Interviewer: The binder covers a patch of strands, helices and loops on a bacterial NUDIX hydrolase.

The target sequence is: MFDEEKPLRHAIVAVIEDGDEVLIIERAPMDTWPGYWSSVTGSLEPGETQQHAIARECLEEVGLRVKPVRKLWESITRRAHFVLHWWQCELAGPREVKADPSEVSDYRWIKRDKLNDIELTFSDSRWFYREVYPRVRHDLEPEA

The starting minibinder, 76 residues long, is: MMTLEELLKKLDKGEISNRKTIVEFQMLLNTAPPDIREKNLNYATAFQESVDSMSDEEFRKEMREAILKFREALKQ

This is the structural model for those sequences.
């Protein structure tokens, strides 16, 4: 059943890589889902490209400069009416996180193969890390 | 990536797990035109949310219907 009166909103999900590590953040206590771990996310602003939104949100939330490398996936969060745009991103500067404490209470660089061990995360994130990410990410090594 | 017809065959034969079926469907949807993709991704997410609570029989029946609806939408 469509709700044509409530258009889908759009958000990016920045999967930030530094070598074989991926950044995950803990949502702040004032957030909707305090204590949950996920990748950096944020809504697109009107007229904003996904790449610009990634750069903006990463700088705002975690103080990191990143390079969006490739689009990985689209998914929908049905309850929130969002299309999520998942991007593989490389760290493009120092790896020191300068968190916005209103949005992020903790952070961790975790080995890619440990992403499925995160206990408190969203079901959409768990699905992506377990079922999708290994299928869609690409190493940056060129073929000879 | 599995084609739509390959996915249907494996689903009908029981040669693919329910979780992998959802992922393959989502992979196909991610190649579709945006308007078709978004509507059908909503259905795929519903399966993602319920896969562990569905019997295999319910899953195959409902998933087959969803895939066939997607195939029909592509004909437009």
């Amino acid at each position: 059943m469509f709700d044509e009166e409530k258009p889908l909103r759009h958000a990016i999900v920045a999967v930030i890589e530094d070598g074989d590590e991926v950044l995950i953040i803990e949502r702040a206590p004032m957030d909707t889902w305090p204590g949950y771990w996920s990748s950096v996310t944020g809504s697109l602003e009107p007229g904003e490209t996904q790449q610009h939104a990634i750069a903006r949100e990463c700088l705002e939330e975690v103080g990191l400069r990143v390079k969006p490398v490739r689009k990985l996936w689209e998914s929908i969060t049905r309850r929130a009416h969002f299309v999520l745009h998942w991007w593989q991103c490389e760290l493009a500067g120092p790896r020191e996180v300068k968190a916005d404490p209103s949005e992020v209470s903790d952070y961790r660089w975790i080995k890619r193969d440990k992403l499925n061990d995160i206990e408190l995360t969203f079901s959409d994130s768990r699905w992506f890390y377990r079922e999708v990410y290994p299928r869609v990410r690409h190493d940056l090594e060129p073929e000879a | 990536m599995m084609t739509l017809e390959e996915l249907l065959k494996k689903l009908d034969k029981g040669e693919i797990s329910n979780r992998k079926t959802i992922v393959e469907f989502q992979m196909l949807l991610n190649t579709a035109p945006p308007d078709i993709r978004e509507k059908n991704l909503n259905y795929a997410t519903a399966f993602q949310e319920s896969v562990d609570s569905m019997s295999d029989e319910e899953f195959r029946k409902e998933m087959r219907e969803a895939i066939l609806k997607f195939r029909e939408a592509l004909k437009q």

How do they meet?

Designer: The binder's second helix lies against target W73, W127, E131 and R135, while its third reaches target L8, E74, I76, R78 and V83. Every structure and outcome here is a computer prediction, with nothing measured. Each round is compared with the baseline, the best design so far.

Interviewer: The first round is I22S/N42R/Q48F. Binder I22 and Q48 rest against target W127, and binder N42 hydrogen-bonds to target R78. Suppose I claim this binds better. Do you agree?

Designer: I disagree; predicted binding is far worse. No reliable bound arrangement emerges, so contacts cannot show which edit is responsible.

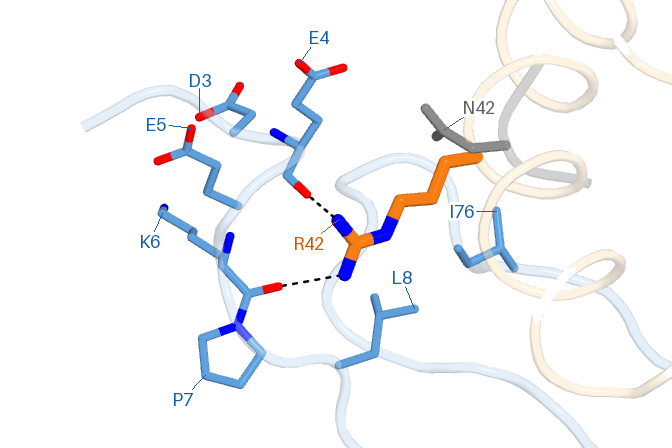
N42R near target E4, L8 and I76, with the old side chain gray, the new one orange and target residues blue. In every panel, a dashed line is a polar contact in that particular model; a bond that most other predictions lack is treated as absent in the text.

Interviewer: Binder E38 touches target L8 and V83, and binder Q48 touches target W127. True or false: E38Q/Q48Y costs some binding.

Designer: True, and the predicted loss is large. Q38 keeps only target L8, while Y48 reaches target D124 and W127. Tyrosine may be too bulky there, or the lost V83 contact may matter.

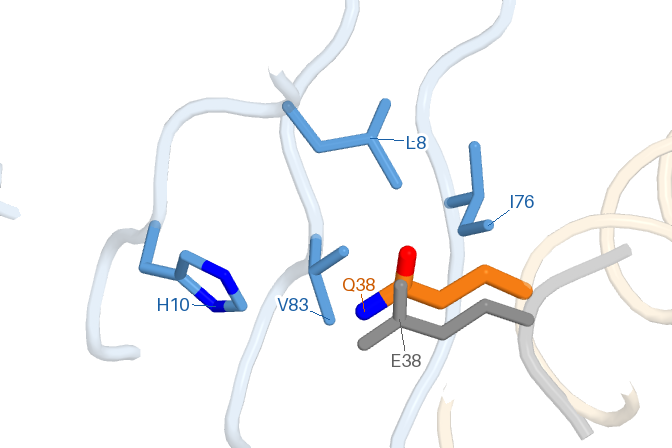
E38Q among target L8, H10, I76 and V83.

Interviewer: What is the impact of I22V/E24Q/A46F? Binder I22 meets target W127, E24 forms a salt bridge with target R135, and A46 grazes target R78.

Designer: Computed binding strength falls sharply. V22 still meets W127, but neither Q24 nor F46 holds a steady contact, and binder R19 slips off W127. Losing the charge pair with R135 plausibly contributes.

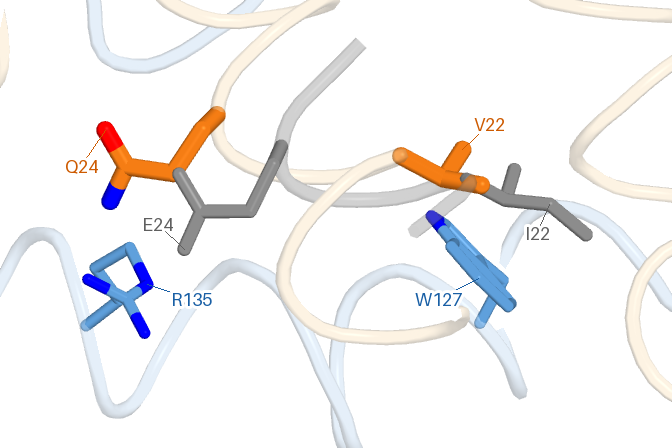
I22V and E24Q with target W127 and R135.

Interviewer: Does K20D/E38Y make a better or a worse binder? Binder K20 has no lasting contact, and E38 lies against target L8 and V83.

Designer: A better one, by prediction, and it becomes the baseline. D20 takes over the salt bridge to target R135 from binder E24, despite sitting near the target's negative E131. Y38 spreads across target L8, H10, I76 and V83. An aromatic ring probably suits that largely nonpolar patch, though either edit could supply the gain.

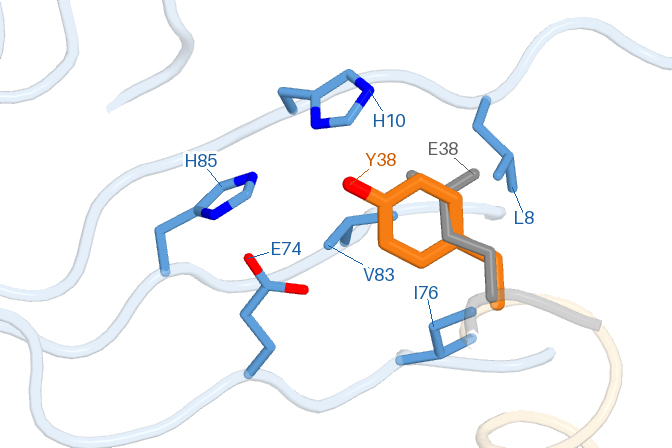
E38Y with target L8, H10, E74, I76, V83 and H85.

Interviewer: What would you expect from E24D/R37K/R60K? Binder E24 now only brushes target R135, R37 leans on and pairs with target E74, and R60 has no steady contact.

Designer: Expect stronger binding, probably, and all three edits carry forward. D24 forms a salt bridge with R135, K37 keeps the one with E74, and K60 stays off the target, while binder Y38 loses target I76. Having both binder D20 and D24 engage R135 may explain the improvement.

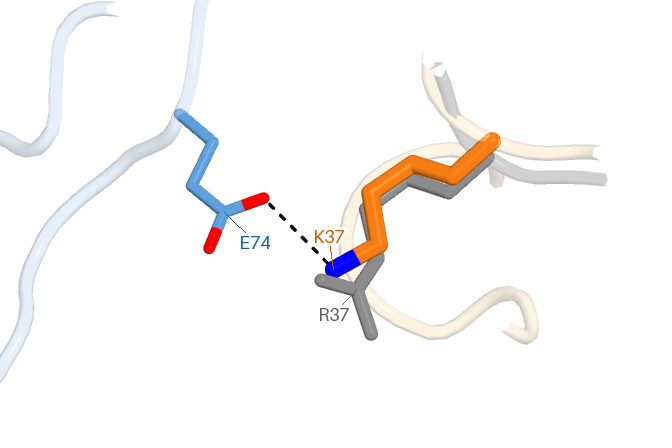
R37K beside target E74.

Interviewer: Can I order D20E/D24F/A46S without worrying about losing binding? Both binder aspartates pair with target R135, and A46 sits against target R78.

Designer: Yes, predicted binding holds about steady, though the baseline stays. E20 keeps its salt bridge, while F24 and S46 only skim their partners. Binder Y38 regains target I76 and hydrogen-bonds to target E74, which may offset the bridge lost at position 24.

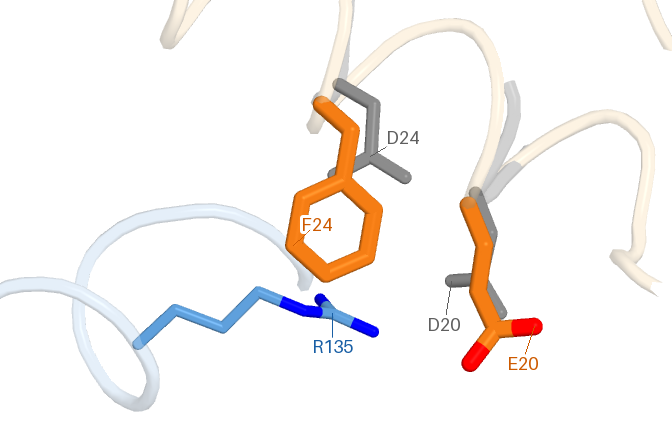
D20E and D24F beside target R135.

Interviewer: Binder R19 lies on target W127 and pairs with target E131, N42 touches target F2, and L74 has no stable contact. I claim R19E/N42H/L74V improves on the baseline. Agree or disagree?

Designer: Disagree; it is predicted to bind worse. H42 touches target F2 and R78, and V74 remains uninvolved. E19 lies against W127 and E131 without the salt bridge, and placing one acid beside another is a likely cost.

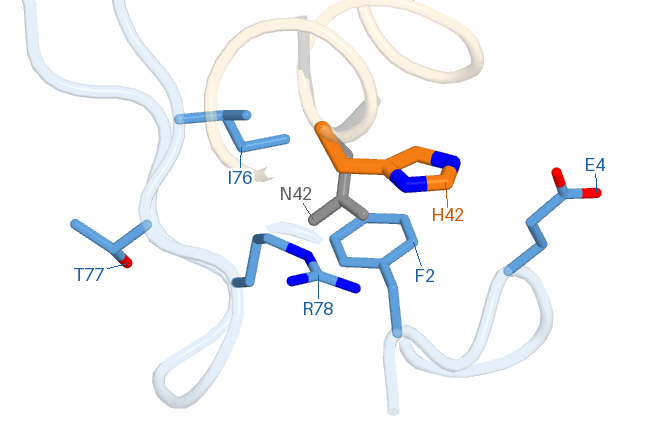
N42H with target F2, E4, I76, T77 and R78.

Interviewer: True or false: R19K/D20A/I22V gives up some binding. Binder R19 and D20 pair with target E131 and R135 respectively, and I22 contacts target W127.

Designer: False; modelled binding stays about level, and the baseline is unchanged. K19 preserves the E131 bridge, although near the target's positive R130. A20 makes a backbone hydrogen bond to R135, and V22 still meets W127. Each position keeps its partner, which may explain the tolerance.

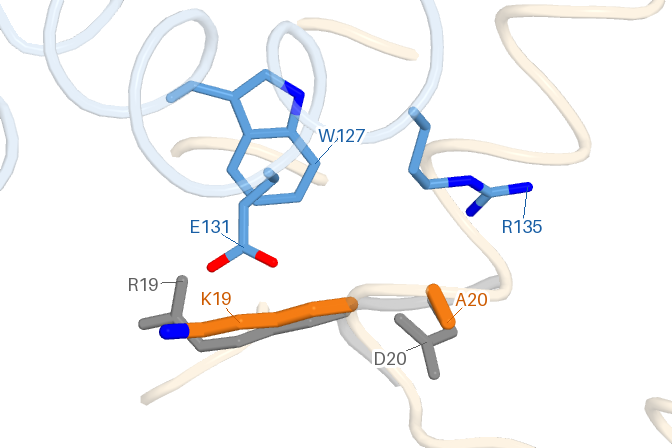
R19K and D20A with target W127, E131 and R135.

Interviewer: How does R19E/K37Q/A46S affect binding strength? Binder R19 and K37 form salt bridges with target E131 and E74, and A46 touches target R78.

Designer: It decreases greatly in the prediction. Both bridges go, although Q37 hydrogen-bonds to E74, and S46 hardly reaches R78. Binder N30 also lets go of E74. Removing positive partners from two target acids is probably too much.

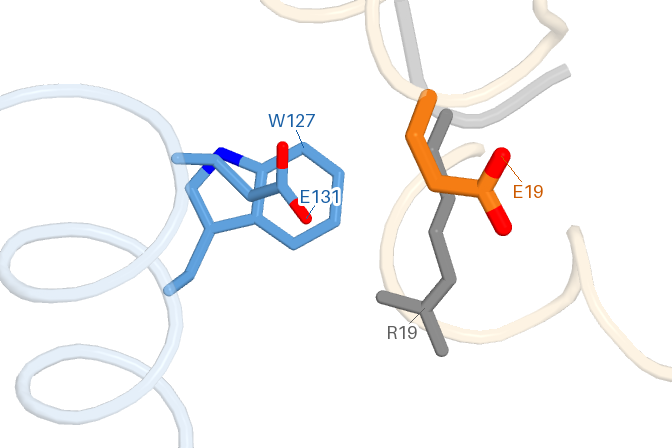
R19E beside target W127 and E131.

Interviewer: Is V23P/K37I/E49Q better or worse? Binder V23 nestles against target W127, E131 and R135, while binder K37 and E49 pair with target E74 and R78.

Designer: Much worse, as computed, with no trustworthy placement on the target. From chemistry alone, proline could distort the second helix, and the other edits remove the charges behind two salt bridges.

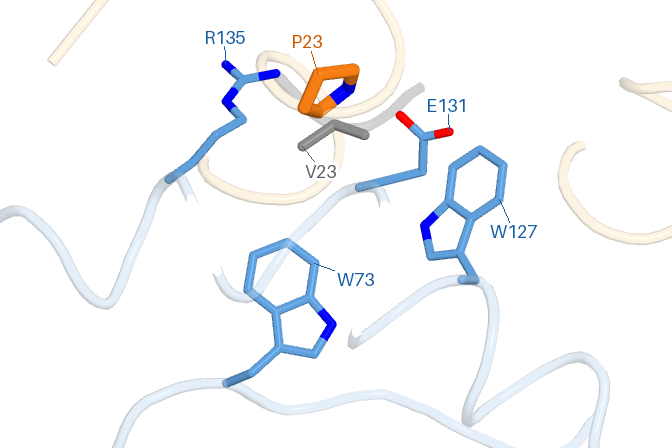
V23P laid onto the earlier design's pose, near target W73, W127, E131 and R135.

Interviewer: What should I expect of Q26A/Q48V/E49R? Binder Q26 touches target W73 and hydrogen-bonds to target W127, Q48 also meets W127, and E49 pairs with target R78.

Designer: Expect far weaker binding. A26 and V48 still touch their tryptophans, but the hydrogen bond is gone, and binder N30 loses target W73 and E74. R49 finds a salt bridge with target D124, yet brings positive charge against R78. That repulsion and the missing hydrogen bonds may all contribute.

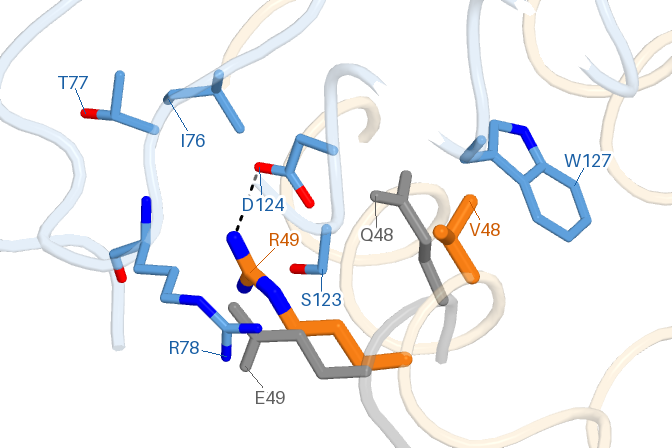
E49R and Q48V with target R78, D124 and W127.

Interviewer: Is K37R/Q48L safe to order? Binder K37 pairs with target E74, and Q48 rests on target W127.

Designer: No, predicted binding drops steeply. Both new residues keep those partners, but binder N30 loses target W73, and binder T45 loses its hydrogen bond to the backbone of target I76. Since arginine served at position 37 earlier, I suspect the leucine, which lacks glutamine's polar tip.

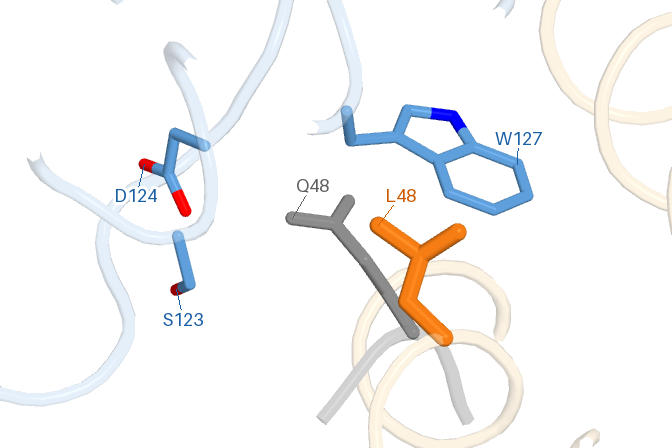
Q48L near target S123, D124 and W127.

Interviewer: My claim is that K37Y/Y38I beats the baseline, where binder K37 bridges to target E74 and Y38 covers target L8, H10 and V83. Do you agree?

Designer: No; computed binding is far worse, and the complex is too uncertain to read contacts from. Giving up both the positive charge at 37 and the broad ring at 38 could loosen the third helix's hold.

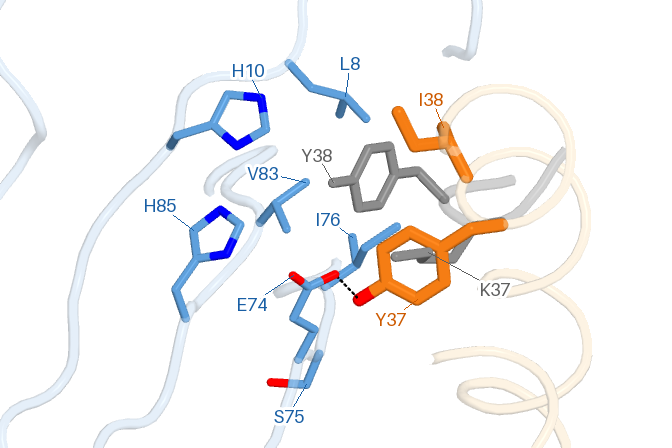
Y38I and K37Y laid onto the earlier design's pose, near target L8, H10, E74 and V83.

Interviewer: True or false: V23I/Y38F/L41I sacrifices binding. Binder V23 touches target W127, E131 and R135; Y38 touches target L8, H10 and V83; and L41 touches target E74 and I76.

Designer: True, a great deal in the prediction. I23 keeps its neighbours, but F38 loses H10, I41 loses E74, and binder D24 loses its bridge to R135. Even conservative edits seem able to disturb this fit, perhaps through the missing hydroxyl or altered side-chain shapes.

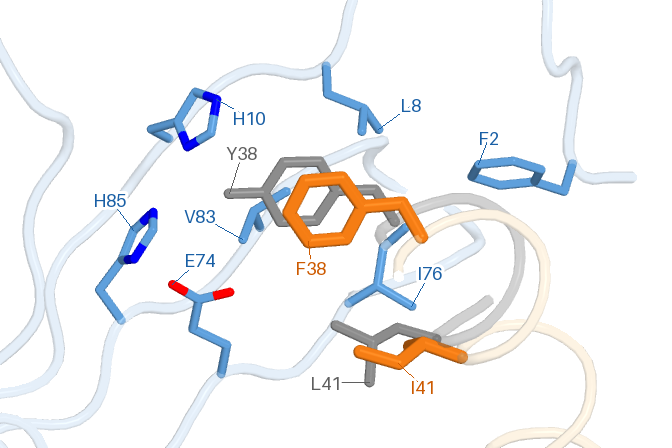
Y38F and L41I with target L8, H10, E74, I76 and V83.

Interviewer: Identify the effect of R19E/M27N. Binder R19 engages target W127 and E131, and M27 lies on target W73.

Designer: Modelled binding strength decreases markedly. E19 stays in contact but forms no salt bridge, N27 has no steady partner, and binder N30 loses target W73 and E74. Besides the charge reversal, a short polar asparagine probably cannot cover the tryptophan as methionine does.

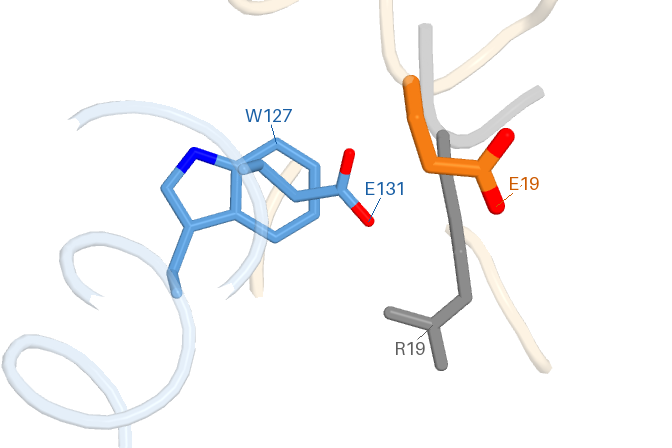
R19E with target W127 and E131.

Interviewer: Would you judge K10A/R19K/F47I better or worse? Binder R19 touches target W127 and pairs with target E131, while binder K10 and F47 make no consistent contact.

Designer: Better, according to the prediction, so these edits are kept. K19 lies against W127 and E131 without a salt bridge, and A10 and I47 stay off the target. Binder Y38 regains target I76, while binder T45 loses its hydrogen bond there. These contacts don't clearly explain the gain.

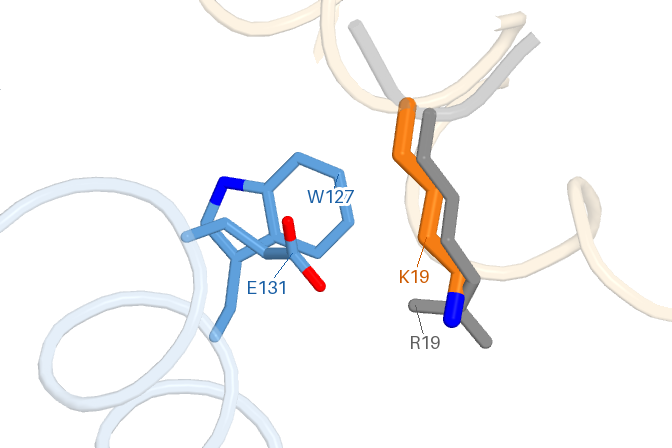
R19K beside target W127 and E131.

Interviewer: Which design is best overall?

Designer: That one, with predicted binding far better than the start. It carries K10A/R19K/K20D/E24D/R37K/E38Y/F47I/R60K.

Its sequence is: MMTLEELLKALDKGEISNKDTIVDFQMLLNTAPPDIKYKNLNYATAIQESVDSMSDEEFKKEMREAILKFREALKQ

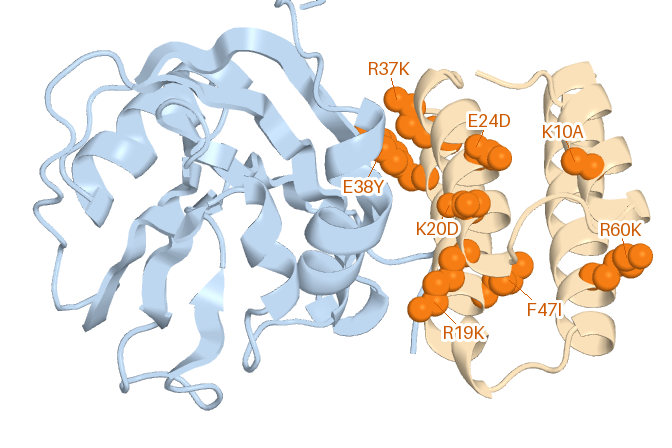
The whole final complex, with the target pale blue, the binder pale orange and side chains that differ from the start as orange spheres.

Interviewer: What does this target want from a binder?

Designer: The edits come in groups, so single-position preferences are inferences. The predictions favor nonpolar side chains at binder positions 22, 23 and 27 over target W127 and W73, with binder Q26, N30 and Q48 supplying hydrogen bonds. They favor tyrosine at 38 on the patch around target L8, H10 and V83, and leucine at 41 against target E74 and I76.

Around that core, they favor complementary charges: lysine or arginine at binder 19 near target E131, lysine at 37 for target E74, an acid at 20, 24 or both for target R135, and glutamate at 49 for target R78. They argue against an acid at 19, proline at 23, an uncharged residue at 37, and hydrophobic or aromatic replacements for glutamine at 48.